Interviewer: The target is an N-acetyltransferase from Nocardioides: MDVTVQENAAAHRYEAVDETGAVAGFVEFVDHRGTRLLFHTEVDDAYEGQGVGGALARQVLDQALAAGLDVRVTCPFLTSWIGRHPEYADKVTLG

The starting nanobody, numbered sequentially along its chain, is: QVQLQESGGGLVQPGGSLRLSCAASGTTSRLRSMGWYRQAPGKERELVASINNYNLIIYAESVEGRFTISRDNVKNTLYLQMNSLKPEDTAMYYCRDFDEKSWGQGTQVTVSS

Co-folded model of the target and the binder:
């Protein structure tokens, strides 16, 4: 399944949106002095098993890093995902 | 199935304090990932504070130093101690269980002179 991740600044989250505009999943964050703390991830039950979680993880991390943010990750999903994709491990703070 | 019931909201003057409670029932786990969110009129819900099942605590920058999240794992109750309240803290406050993806009905906090 193809999703595009968009930042929803008002809701303090990144949203994975499918081709119809439906939100398939999201990553919530808080900002503190230039650090973006990614603390909670959800994938809608209707989209489980379709690769939304991986697409969400990759696109969120790519977008946050491209924005020049210091990225901190505390959510369990992203922590586990980064463990399987070590190319991001040197680019973010885990914990 | 987890049911969440918030209480402790009310009307308070700037600089005042309130203590919110969220009683959770129907759970099989004592260590829960939970949080407090708030929603002011015309705004999206925003995180106020959270505590995960390993006791990692996160606060929104706007409340850090003024609010304290805590829990009683025996009573399955989440608390939010709110000190030095400001008019911008006026909102409906919601308890959330991240593991069950569930919300309480909310308790209103109004900070006004």
């Amino acid at each position: 399944m193809d999703v595009t991740v968009q930042e929803n600044a008002a809701a303090h989250r990144y949203e994975a949106v499918d081709e119809t505009g439906a939100v398939a999943g999201f990553v919530e964050f808080v900002d503190h002095r230039g650090t973006r703390l990614l603390f909670h991830t959800e994938v809608d039950d209707a989209y489980e098993g379709q690769g939304v979680g991986g697409a969400l993880a990759r696109q969120v991390l790519d977008q946050a890093l491209a924005a020049g943010l210091d990225v901190r990750v505390t959510c369990p999903f992203l922590t586990s995902w980064i463990g399987r994709h070590p190319e991001y491990a040197d680019k973010v703070t885990l914990g | 199935q987890v049911q969440l019931q918030e209480s402790g909201g009310g009307l308070v003057q700037p600089g005042g304090s309130l203590r919110l409670s969220c009683a959770a029932s129907g759970t099989t786990s004592r260590l829960r990932s939970m949080g407090w969110y708030r929603q002011a009129p015309g705004k999206e819900r925003e995180l106020v504070a959270s505590i995960n099942n390993y006791n990692l605590i996160i606060y929104a920058e706007s409340v850090e130093g003024r609010f304290t999240i805590s829990r009683d794992n025996v009573k399955n109750t989440l608390y939010l101690q709110m000190n030095s309240l400001k008019p911008e803290d006026t909102a409906m406050y919601y308890c959330r269980d991240f593991d069950e993806k569930s919300w309480g009905q909310g308790t209103q906090v109004t900070v006004s002179s």

All structures and binding effects here are computed predictions, not experimental findings.

What happens when the binder takes N53G, F98L and E100R together?

Designer: The combination is predicted to be damaging. In CDR3, F98 packs against target F39 and H40, whereas leucine reaches only H40. Positions 53 and 100 have no stable contact before or after. Losing the aromatic ring may matter, but the three effects cannot be separated.

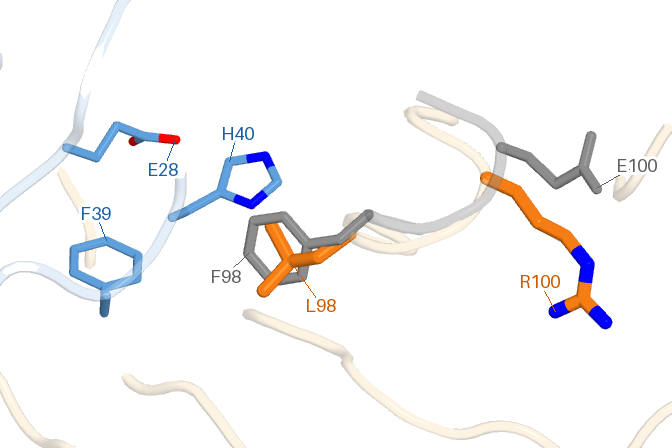
F98L and E100R beside target E28, F39 and H40, with old side chains gray, new ones orange and target residues blue. Each close-up shows one of several predicted models, with close polar atoms joined by dashes; the text goes by what most predictions agree on, which may be fewer bonds.

Interviewer: What about L56S, in CDR2?

Designer: It is expected to hurt. Leucine rests against target T74, and serine loses that contact, probably because it is too short and polar to cover the threonine's methyl group.

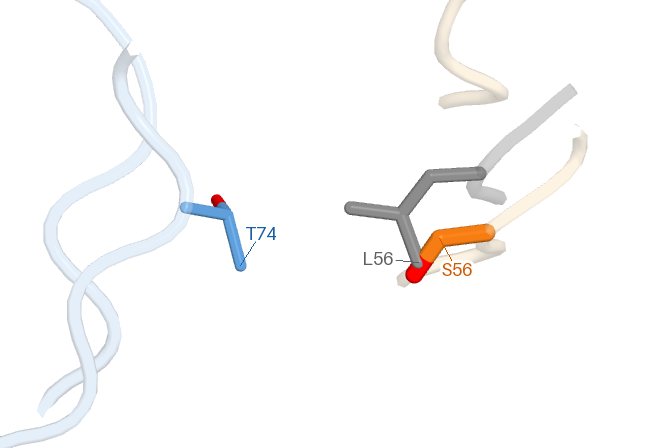
L56S beside target T74.

Interviewer: And K101R, in CDR3?

Designer: This mutation is predicted to be advantageous and enters the baseline. Lysine packs against target E42 and forms a salt bridge with D45. Arginine keeps both interactions and adds a salt bridge to E42. Its broad guanidinium group seems better suited to engaging two carboxylates at once.

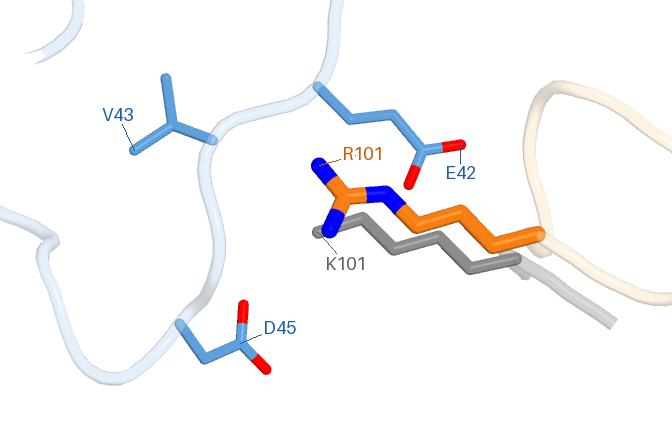
K101R with target E42, V43 and D45.

Interviewer: How does F98W fare?

Designer: The prediction is that it hurts. Tryptophan still lies against target F39 and H40, but the binder's R96 loses its salt bridge to target E28. The larger ring may disturb that nearby pairing.

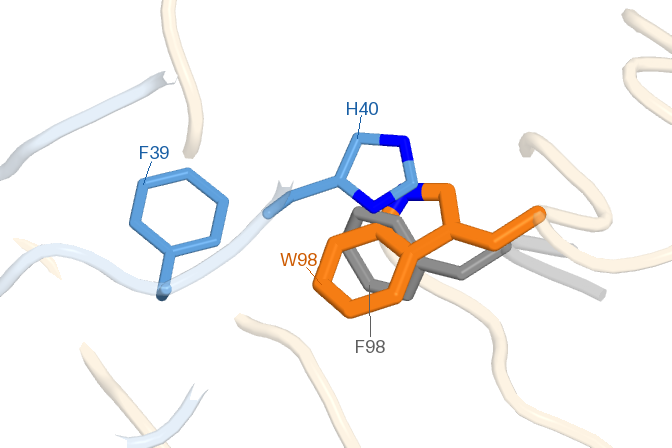
F98W with target F39 and H40.

Interviewer: What does N53A do?

Designer: It is predicted to be tolerated, and the baseline stays. Neither side chain at this CDR2 position holds a contact with the target, so the amide appears dispensable.

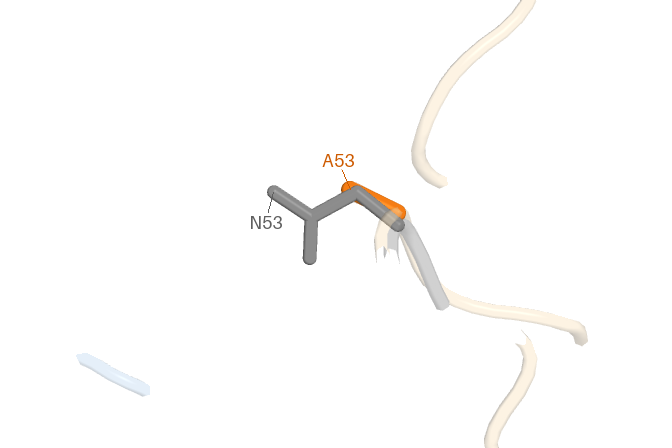
N53A, with no target residue close enough to show.

Interviewer: And Y59H, also in CDR2?

Designer: No real change is expected, so it is not kept. Tyrosine only grazes target H32, while the histidine design makes a backbone hydrogen bond to it. That extra bond brings no evident net gain.

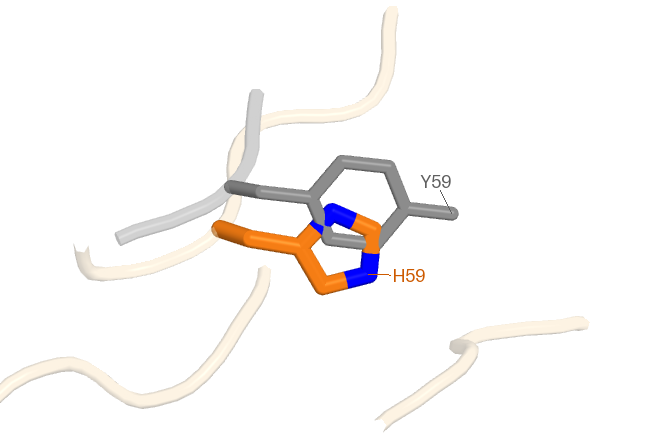
Y59H, with no target residue near enough to draw.

Interviewer: Suppose I58L, Y59M and R96H come together.

Designer: That design is predicted to be severely damaging. In the baseline, I58 packs against target L37, Y59 brushes H32, and R96 forms salt bridges with E28 and E42. Afterwards the binder has no reliable placement, so the new contacts are unknown. Shorter, mostly neutral histidine is a plausible culprit, though it is not tried alone.

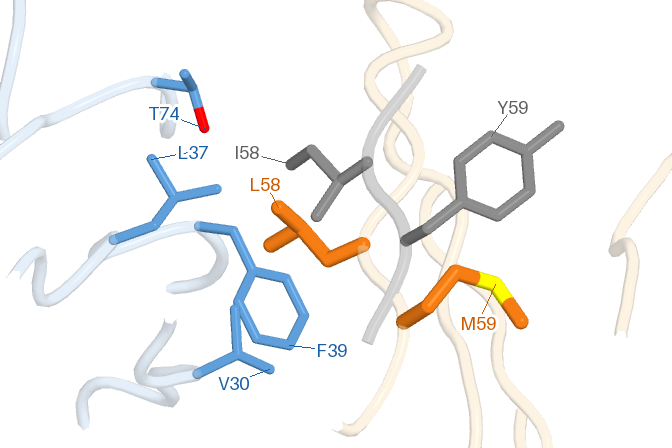
I58L and Y59M with target V30, L37, F39 and T74.

Interviewer: What of R32Y and S33N in CDR1, along with F98Y?

Designer: Together they are expected to hurt. Neither CDR1 position engages the target, before or after. Tyrosine at 98 keeps target H40 but loses F39. Its hydroxyl may fit poorly there, although the CDR1 mutations could also be responsible.

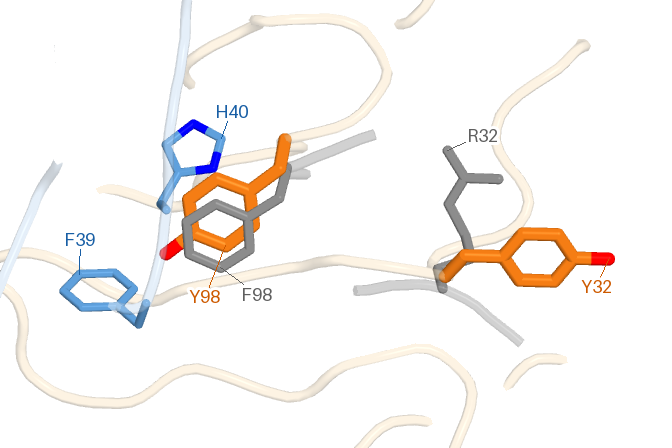
F98Y and R32Y, shown with target F39 and H40.

Interviewer: How about S33D, N52D and E100R?

Designer: These are predicted to be damaging as a set. All three alter charge, but none of the old or new residues makes a lasting target contact, so the contacts leave this unexplained.

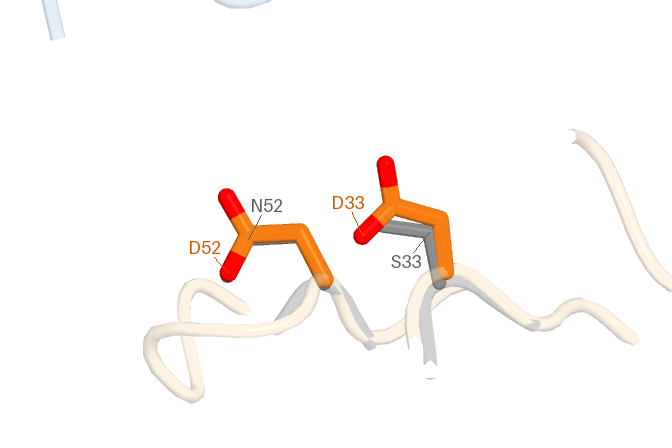
S33D and N52D, with no target residue close enough to show.

Interviewer: What does I58V do in CDR2?

Designer: It is expected to help, and the baseline now carries it alongside K101R. Isoleucine packs against target L37, while the smaller valine touches V30, L37 and T74. Nearby, binder N52 gains a hydrogen bond to the backbone of target T74, Y54 meets target P76, and Y59 gains a backbone hydrogen bond to target H32. Framework E44 loses target A11. Removing one carbon may let the whole loop settle closer.

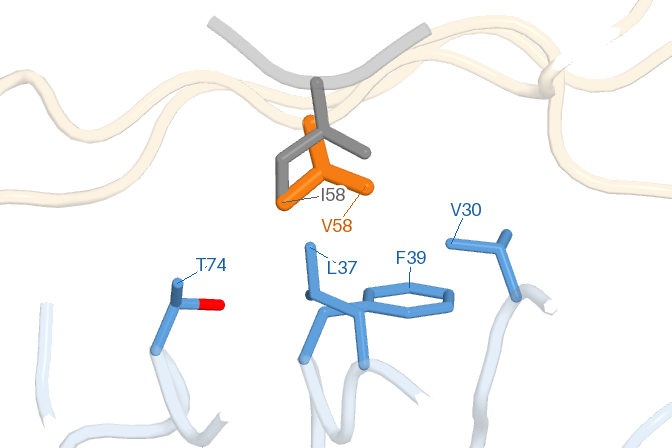
I58V among target V30, L37, F39 and T74.

Interviewer: And F98W on this baseline?

Designer: Here it is predicted to be strongly damaging. Again the ring keeps target F39 and H40, and again binder R96 loses its salt bridge to target E28, which supports the idea of crowding.

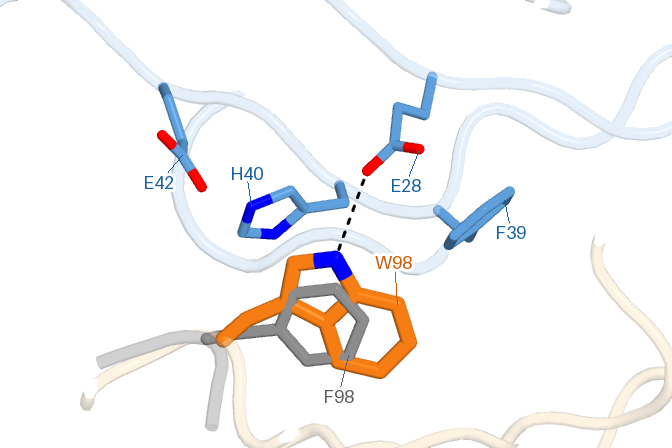
F98W with target E28, F39, H40 and E42.

Interviewer: What if CDR2 takes S50M, L56A and Y59L?

Designer: The design is expected to hurt considerably. Methionine packs against target F39, which serine scarcely reaches. However, alanine loses target T74, and leucine trades the backbone hydrogen bond to H32 for a faint touch on V30. Binder N52, E64 and R101 also lose hydrogen bonds to target T74, H32 and V43, respectively. The loss at 56 echoes L56S, but the blame cannot be assigned.

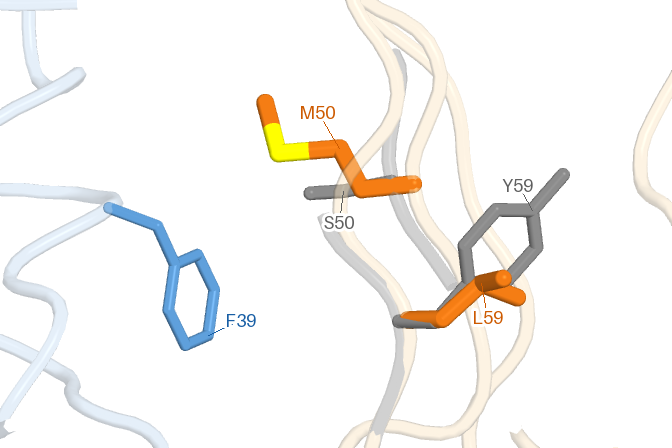
Y59L and S50M with target F39.

Interviewer: And V58L, Y59R and R96H?

Designer: Heavy damage is predicted. The baseline has V58 against target V30, L37 and T74, Y59 bonded to H32, and R96 paired with E28 and E42. The mutant cannot be positioned with confidence. Both designs with this problem share leucine at 58 and histidine at 96, so either or both may be at fault.

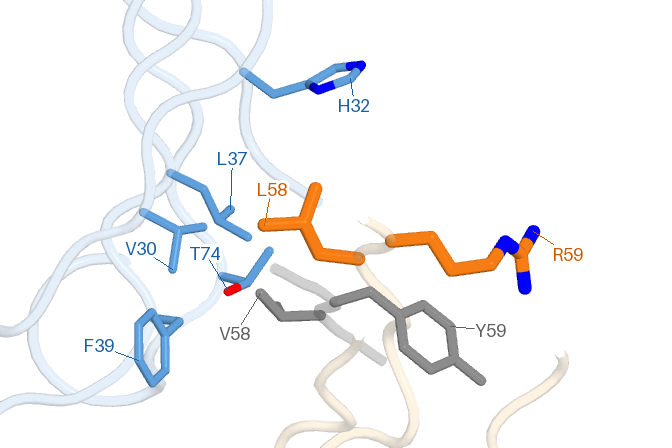
V58L and Y59R with target V30, H32, L37, F39 and T74.

Interviewer: What does S33N do alone?

Designer: It is expected to hurt badly. Neither residue contacts the target steadily, yet binder N52 loses its bond to target T74, Y54 leaves P76, and E61 loses a backbone hydrogen bond to H32. Binder E44 regains target A11. The effect looks indirect, perhaps because the larger side chain shifts neighboring CDR2.

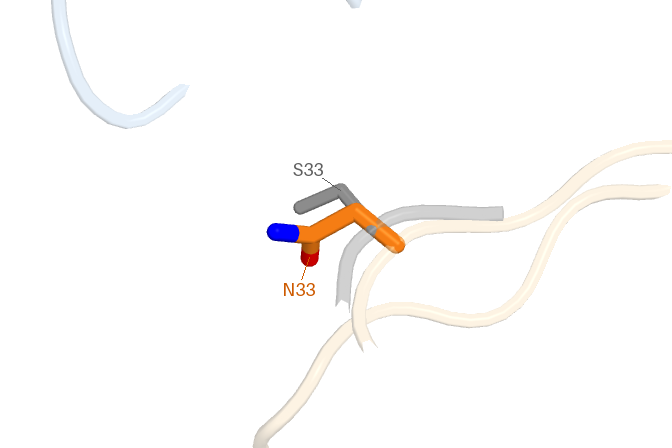
S33N, with no target residue near enough to draw.

Interviewer: How does Y54D fare in CDR2?

Designer: This mutation is predicted to be very damaging. Tyrosine lies against target P76, a common pairing of aromatic and proline rings, and small, charged aspartate loses the contact. Binder N52's hydrogen bond to target T74 also goes, as do those from Y59 and E61 to H32. The ring may help hold the loop in place.

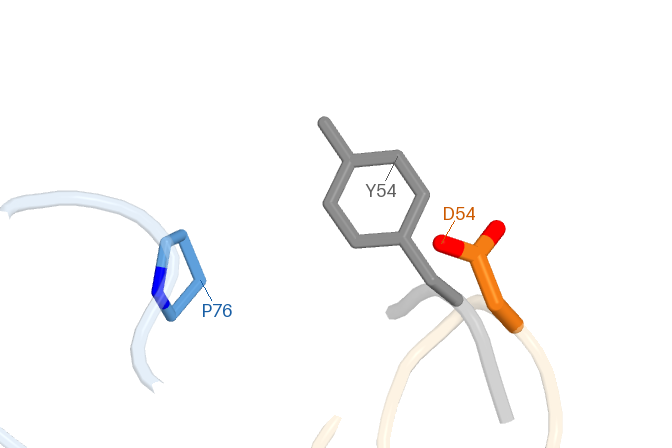
Y54D beside target P76.

Interviewer: What about M34A, Y59W and F98W together?

Designer: The combination is predicted to be advantageous, and all three join the baseline. W59 keeps the backbone hydrogen bond to target H32 and now packs against it too. W98 retains target F39 and H40, while position 34, in CDR1, has no stable contact either way. Binder V58 gains target F39 and E44 gains A11, but E64 loses its bond to H32 and R96 again loses E28.

Since F98W alone is predicted to hurt, its companions apparently offset or accommodate it. The broader ring at 59 or the room freed at 34 could do that, but neither is isolated.

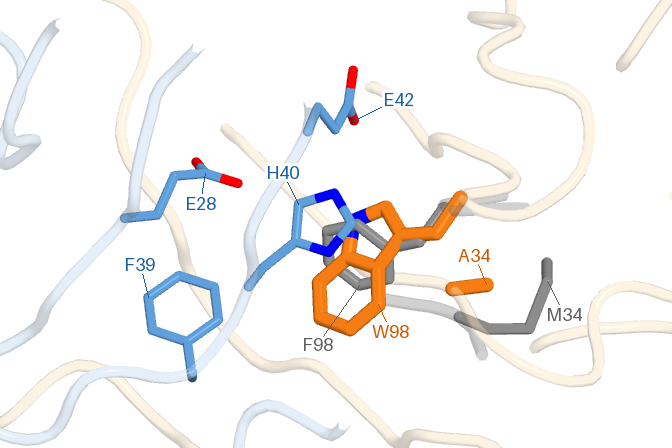
F98W and M34A, shown with target E28, F39, H40 and E42.

Interviewer: And L56V?

Designer: It is predicted to be tolerated, with no clear gain, so leucine stays. Both residues pack against target T74, suggesting that either branched hydrophobic side chain will serve.

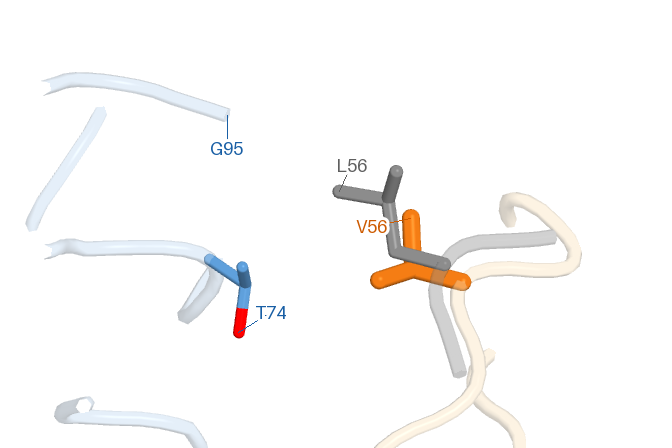
L56V with target T74 and G95.

Interviewer: Which design is best overall?

Designer: The one carrying M34A, I58V, Y59W, F98W and K101R. It is predicted to be far better than the start, with a confidently modelled interface: QVQLQESGGGLVQPGGSLRLSCAASGTTSRLRSAGWYRQAPGKERELVASINNYNLIVWAESVEGRFTISRDNVKNTLYLQMNSLKPEDTAMYYCRDWDERSWGQGTQVTVSS

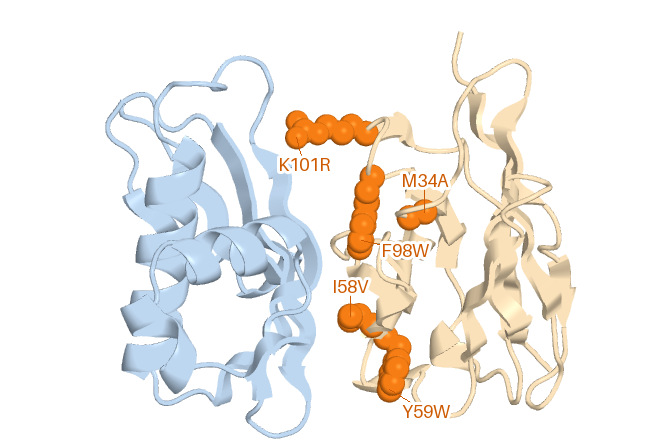
The whole final complex, with the target pale blue, the binder pale orange and mutated side chains as orange spheres.

Interviewer: So what does this target want from a binder?

Designer: The predictions favor positive charge facing its acidic residues: binder R101 pairs with target E42 and D45, and R96 with E42. They also favor close hydrophobic packing, with valine at 58 against target V30, L37 and F39, leucine or valine at 56 against T74, and aromatic rings at 54 against P76 and at 98 against F39 and H40. Tryptophan at 59 against target H32 and tryptophan at 98 are favored only as a package with M34A.

Supporting contacts come from binder N52, which bonds to the backbone of target T74, and from the framework: Y37 on target E28, L47 on F39, E61 on H32, and E44 on A10 and A11.

The predictions argue against serine at 56, aspartate at 54, F98W alone, and leucine at 58 combined with histidine at 96. They also favor keeping serine at 33, even though it makes no steady contact with the target.